Substitutions in an antibody Fv against a KEOPS complex subunit

Our target is a KEOPS complex subunit from a Thermoprotei archaeon, whose residues carry no prefix: MEISLTIRVDAASTLVAKALSEALEPDNVQLPERVQLAVRVRGEILEISLRSSDIGSLLNTMNDILSCLQPALKLSLKHS

Our starting Fv has heavy (H:) and light (L:) chains, each numbered sequentially: VH: EVQLVESGGGLIQPGGSLRLSCVVSGFTVSSHGMSWIRQAPGKGLEWVSVIYKLGRILYADSVKGRFTISRDSSQNTLYLQMNSLRAEDTAVYYCARQGYYFSAWGQGTLVTVSS VL: DIQMTQSPSPLSASVGDRVTITCQASQDFIGYLNWYQQKPGKAPKLLIHDYDELYAGVPSRFSGSGSGTDFTFTISSLQPEDIATYYCQQLTYNGSTFGGGTKVEIK

Folding the sequences together gives this model.
């Protein structure tokens, strides 16, 4: 059995979407061996794709990803 | 300017050991993922190993247990320790800076494993 | 492990021709697909990343497309300086695999 999860984040700008993707570079995510991950920016949308046969690992990875995004999102939302 | 310079290649007999070095400049070796890629003469590219920024290490199955990747931030150098060398390890060895792709490559160093 | 199969190999074409190289993965994967150019005696150079994104400074005659297990690299009008071997690369957070390469020659 294989479970897929797609998270689409409307970042409201390409600049914010790219900043969020940088927080998820391979070096910034502890990825379990059983979990596949890809991160893609399309316009103002950040698309995060996950796949695993282990739902526990999938959920843990999702939580880690959201935790990585929180600081980057806070820094990216200022207006000048 | 980003530069990667490999060294330590040479001729070695089967069963021997060799350590490759990759001296980097323009960035700190520990601030990015770093990979070794090899290419046998007249053949294609084969990924060998990576060390990620936070120290996670992966190896290709063909070299597991025989090769060890490491780095030394004080010398800004990536290493590949190659033990129990075989004829099929003969290749040009490249180091490369890794992210979502290999953005910068060295010139390569030749390792020849032959009796 | 995911195997990457490139075709054709080798490939002969004339200057000005449209050149198409395909790369097929042995199974669907979640990750990245990149294309590199390598000239004899030189390290590979990145041309296309994330299947269709042109790397900085790369001429627009180079393009990539595809999804799932089937990926295509195109040179819209072959130039003499495009004589090289081209490699696809599957890259994931857990490792990487290259295709076997396609040597492009001028006939």

Every structure and binding effect here is computed, not measured.

Candidate 1. We begin with G to Y at position L:31 and Y to G at L:93. In the starting design, our first reference, L:G31 only grazes the target, while L:Y93 lies against E25, P26, L31 and L37 and hydrogen-bonds to the L24 backbone. Note that the pair greatly weakens predicted affinity. No reliable pose emerges, so we can only suspect the lost ring, the added bulk, or both.

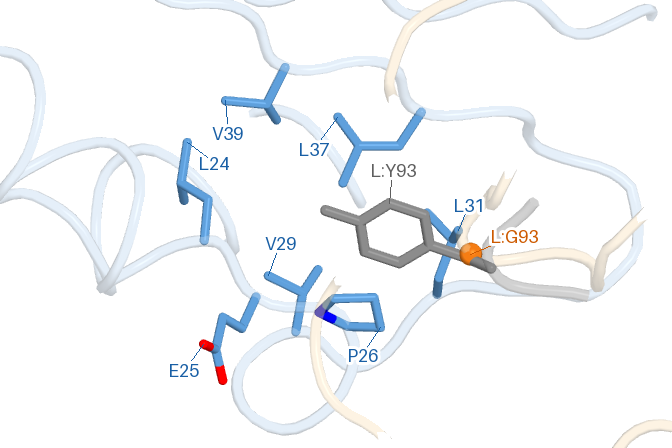
Y to G at L:93, with the old side chain gray, the new residue orange, and target residues including E25, P26, L31 and L37 blue. Only one of the repeated predictions is pictured each time, with dashes for its possible hydrogen bonds; some don't hold up in repeat predictions, and the text doesn't count them.

Candidate 2. Next come K to R at position H:53 and G to I at H:99. The lysine hydrogen-bonds to D27 and N28, and the glycine brushes P26. The bottom line is that predicted binding is about the same, so the reference stays. H:R53 gains a salt bridge to E25, but the N28 bond goes, as does one from H:Y100 to S21. Gains and losses may cancel.

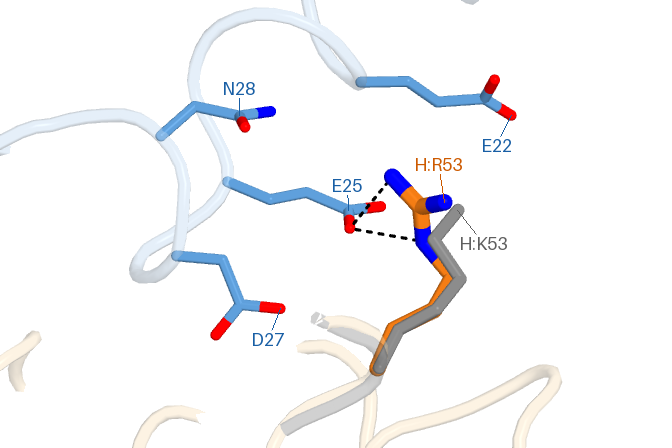
K to R at H:53 near E25, D27 and N28, with the old binder overlaid on the new pose.

Candidate 3. Now take Y to K at position H:52, L to K at H:54, Y to R at L:93 and N to Y at L:94. H:Y52 rests on P26 and D27, H:L54 skims D27, L:Y93 covers the patch around P26, and L:N94 bonds to the V35 backbone. The predicted call is enhanced binding, and this becomes the reference. Both lysines meet acidic D27. L:R93 hydrogen-bonds to the backbone of P32, E33 and V35, and L:Y94 to that of E33 and V35. Positive charge and hydrogen-bond donors probably suit these acids and loop carbonyls, though no single substitution can take the credit.

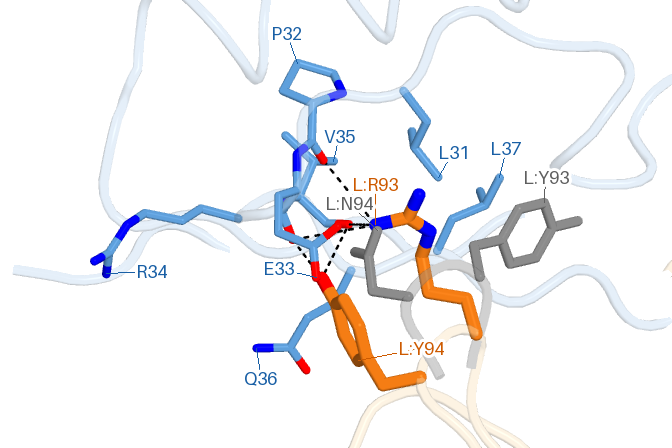
Y to R at L:93 and N to Y at L:94, beside target residues L31 through L37.

Candidate 4. Consider F to K at position L:29 and G to L at L:31. The phenylalanine hardly reaches Q36 and R51, while the glycine's backbone now bonds to R40. Note the result: much weaker predicted affinity, with no dependable pose. The phenylalanine may support its own loop, but contacts cannot settle that.

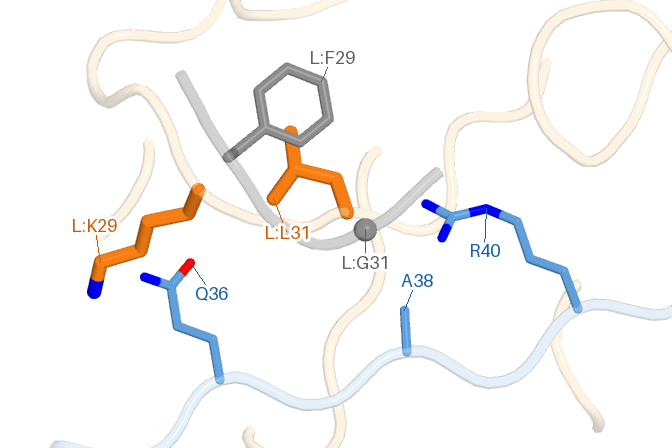
F to K at L:29 and G to L at L:31, near Q36, A38 and R40.

Candidate 5. Here we have I to M at position L:30 and R to L at L:93. The isoleucine nestles against strand residues Q36, L37, A38, S49 and R51, and the arginine holds the loop around E33. The bottom line is far poorer predicted binding, and the Fv cannot be placed with confidence. Leucine lacks arginine's side-chain donors, and flexible methionine may fit the strands less well.

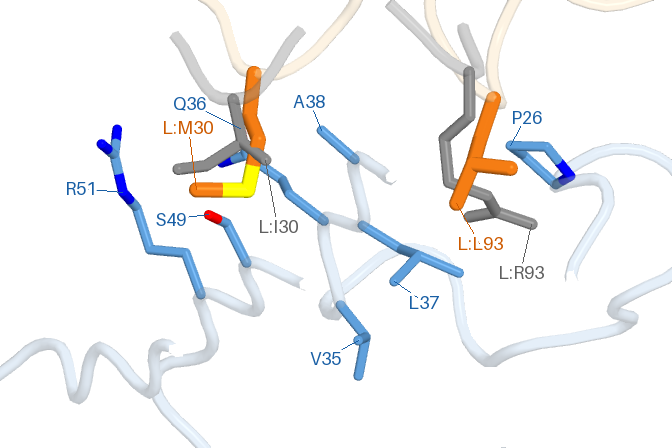
I to M at L:30 and R to L at L:93, with V35 through A38, S49 and R51.

Candidate 6. We turn to D to T at position L:52 and R to A at L:93. The aspartate forms a salt bridge with R42, and the arginine bonds to the target's loop backbone. The prediction is reduced binding. L:T52 makes no lasting contact and L:A93 just grazes L31. L:Y94 picks up a bond to P32, apparently too little to compensate.

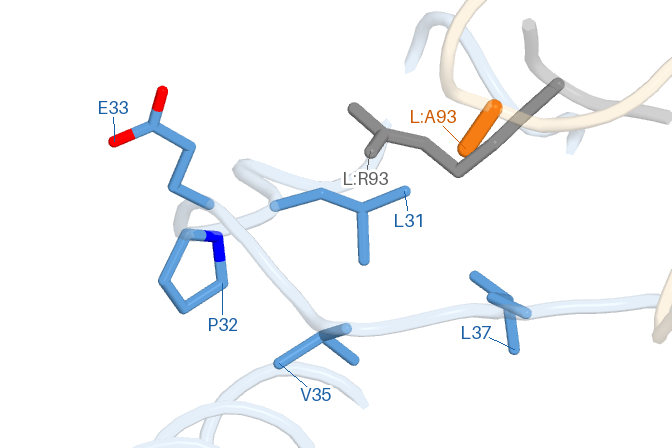
R to A at L:93, beside L31, P32, E33 and V35.

Candidate 7. What about I to Q at position L:30 and G to Y at L:31? The isoleucine covers the strands around A38, and the glycine bonds to R40. Note that modelled affinity falls sharply, leaving no trustworthy pose. Polar glutamine may replace the isoleucine's packing poorly, although the tyrosine, shared with candidate 1, is equally suspect.

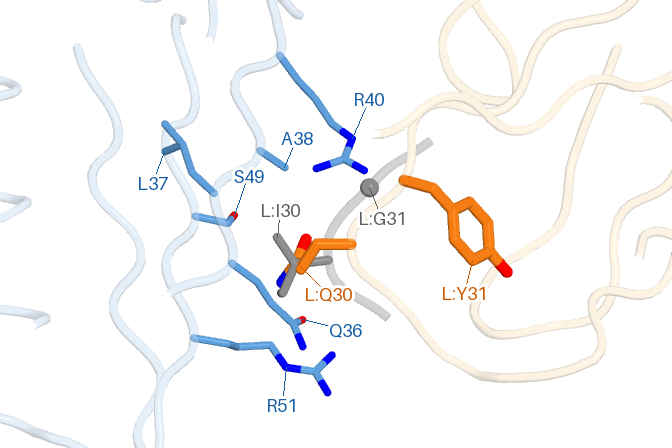
I to Q at L:30 and G to Y at L:31, with Q36, A38, R40 and R51.

Candidate 8. This one combines F to Y at position L:29, G to F at L:31, Y to N at L:51 and Y to F at L:94. Beforehand, L:F29 skims Q36, L:G31 and L:Y51 bond to R40, and L:Y94 bonds to the E33 and V35 backbone. The bottom line is poorer computed binding. L:N51 lets go of R40, and L:F94, lacking a hydroxyl, loses its loop bonds; either could explain the drop. L:F31 keeps the backbone bond to R40, so a large residue can fit there.

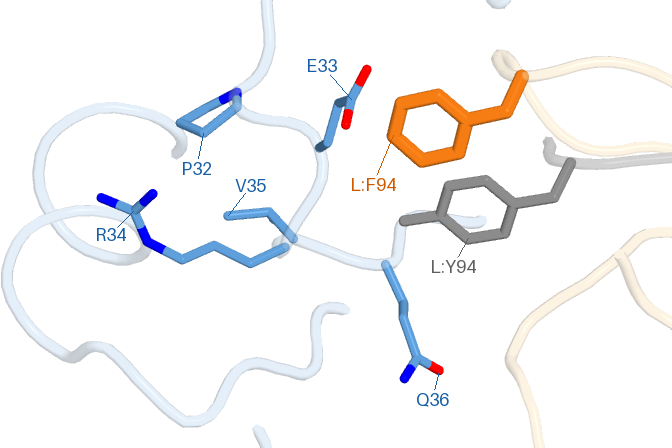
Y to F at L:94, beside P32 through Q36.

Candidate 9. Look at Y to Q at position H:100 and Y to E at L:51. The first tyrosine bonds to the S21 backbone, and the second leans on and bonds to R40. The predicted call is enhanced binding, and both substitutions enter the reference. L:E51 forms salt bridges with R40 and R42, while L:D50 gives up its own with R40 and H:Q100 merely brushes V39. An acid reaching both arginines is a plausible cause, but it is not tested alone.

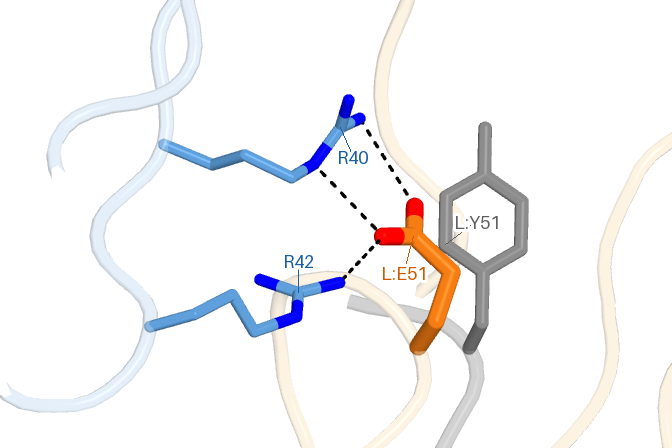
Y to E at L:51, with R40 and R42.

Candidate 10. Now come K to F at position H:52, K to L at H:54, R to N at H:56 and R to Y at L:93. Both lysines sit against D27, and both arginines now form salt bridges with E33. Note that predicted affinity is far weaker. H:F52 still meets D27, but H:L54 and H:N56 contact little or nothing, and L:Y93 lies on P26, L31 and L37 without the loop bonds. Removing so much positive charge beside acids is probably costly.

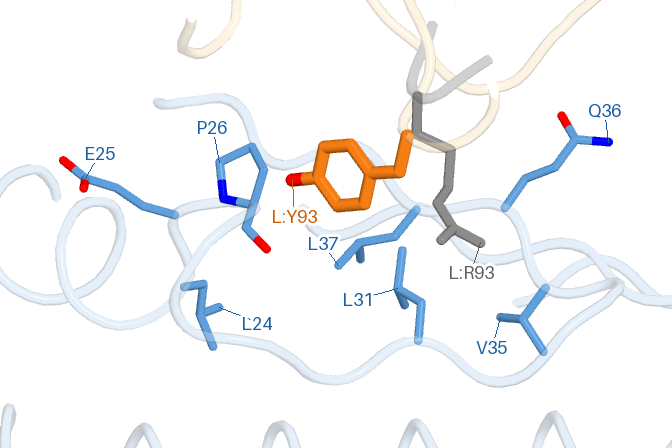
R to Y at L:93, among P26, L31, V35 and L37.

Candidate 11. Take K to G at position H:53, G to P at L:31, E to P at L:51 and Y to F at L:94. The old residues engage, respectively, E25 and N28, R40, the R40 and R42 pair, and the E33 loop. The bottom line is much poorer predicted binding, without a credible pose. Several polar groups vanish together and prolines may distort the binder's loops, so we cannot assign blame.

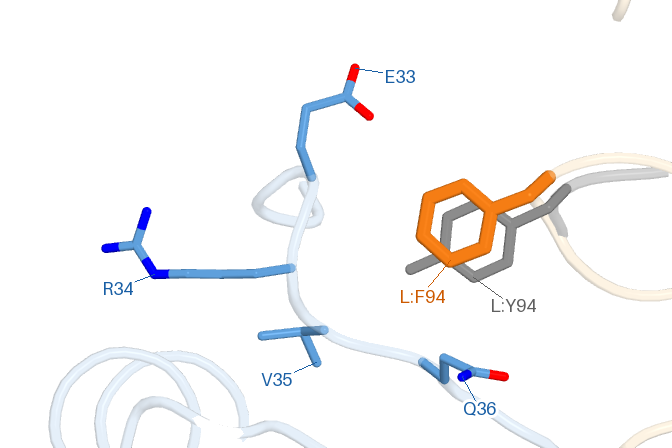
Y to F at L:94, near E33 through Q36.

Candidate 12. Next are R to L at position H:56 and Y to W at L:32. The arginine pairs with E33, while the tyrosine rests on A38 and V39 and bonds to the V39 backbone. The prediction calls for reduced binding. L:W32 preserves those contacts, whereas H:L56 only skims D27, making the missing salt bridge the likelier cause.

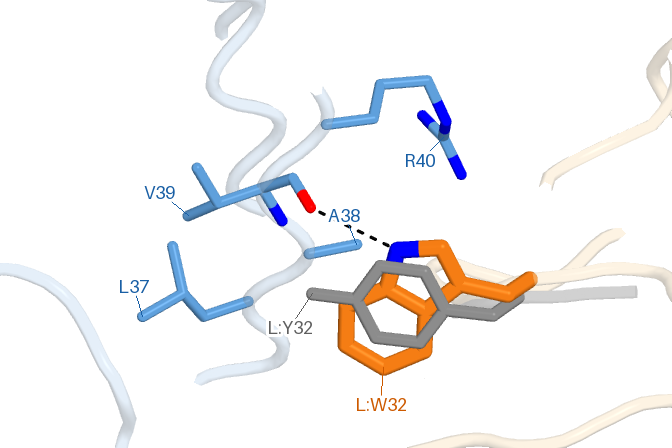
Y to W at L:32, beside L37 through R40.

Candidate 13. Consider E to D at position L:53 and R to Y at L:93. The glutamate scarcely meets V41 and R42, while the arginine pairs with E33 and bonds to the P32 and V35 backbone. Note the large loss of predicted affinity. L:Y93 contacts P26 and L31 without those bonds, H:R56 also loses E33, and L:D53 has no stable partner. Releasing the loop probably matters most.

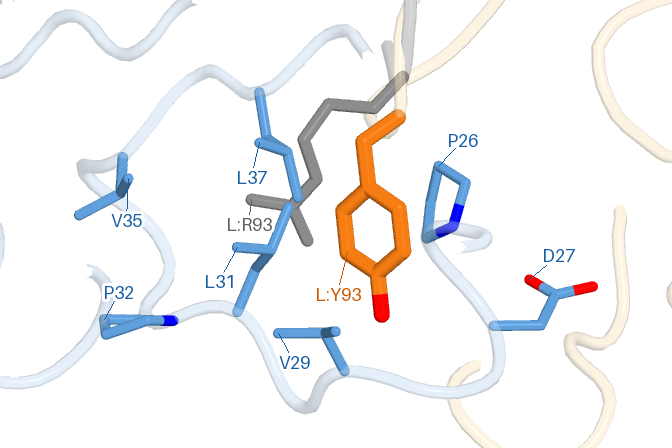
R to Y at L:93, with P26, L31, P32 and V35.

Candidate 14. Here are D to A at position L:50 and D to Y at L:52. Both aspartates engage R42, the first through its backbone and the second by a salt bridge. The bottom line is improved predicted binding, and this becomes the reference. L:A50 keeps the backbone bond, L:Y52 lies against R42 and hydrogen-bonds to it, and L:E53 takes up a salt bridge there. Thinning the cluster of acids may ease repulsion while the ring adds packing.

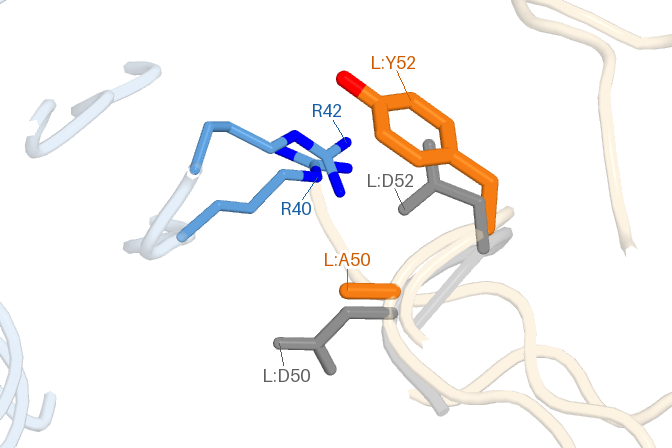
D to A at L:50 and D to Y at L:52, with R40 and R42.

Candidate 15. We turn to R to E at position H:56 and R to P at L:93. Both arginines pair with E33. The predicted call is greatly reduced binding. H:E56 finds no steady partner, and L:P93 retains only the contact with L31. The glutamate is plausibly repelled by E33, and proline has no donor to offer the loop.

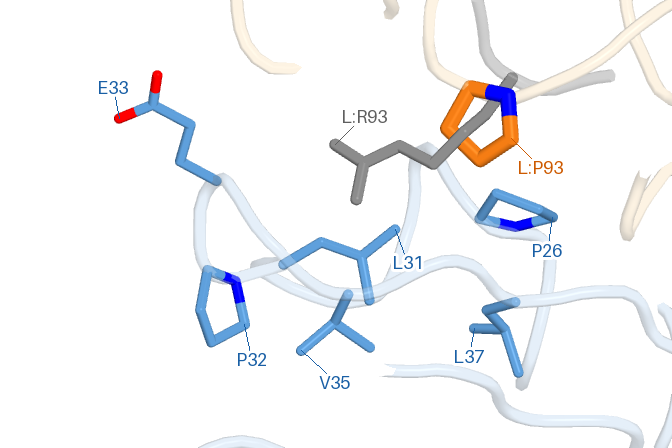
R to P at L:93, near L31, P32, E33 and V35.

The best design is therefore candidate 14, which also carries the substitutions of candidates 3 and 9. It is predicted to bind far better than the start, with moderate confidence in its interface: VH: EVQLVESGGGLIQPGGSLRLSCVVSGFTVSSHGMSWIRQAPGKGLEWVSVIKKKGRILYADSVKGRFTISRDSSQNTLYLQMNSLRAEDTAVYYCARQGQYFSAWGQGTLVTVSS VL: DIQMTQSPSPLSASVGDRVTITCQASQDFIGYLNWYQQKPGKAPKLLIHAEYELYAGVPSRFSGSGSGTDFTFTISSLQPEDIATYYCQQLTRYGSTFGGGTKVEIK

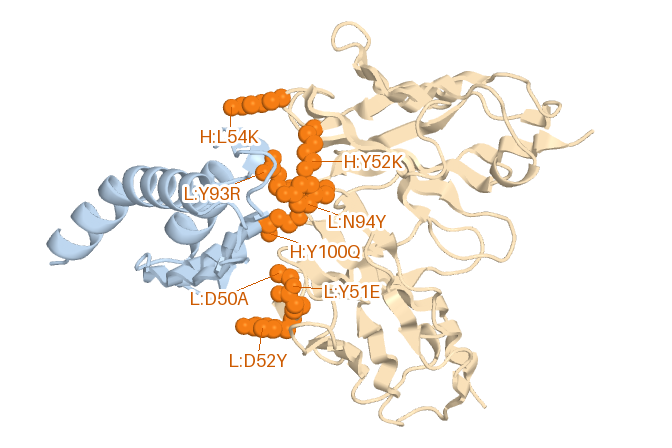
The final complex, with the target pale blue, the binder pale orange, and side chains that differ from the start as orange spheres.

So what does this target want? Bearing in mind that substitutions always come in groups here, the predictions favor positive charge facing D27 and E33: lysines at H:52 and H:54, and arginines at H:56 and L:93. They favor hydrogen-bond donors for the loop backbone, from L:R93 and the hydroxyl of L:Y94. Along the strands, they favor keeping hydrophobic L:I30, small L:G31 and aromatic L:Y32. Opposite R40 and R42, they favor acids at L:51 and L:53 flanking a tyrosine at L:52, with alanine sufficient at L:50. They argue against neutral or acidic residues at H:56, against disturbing L:29 through L:31, and, most often, against giving up the arginine at L:93.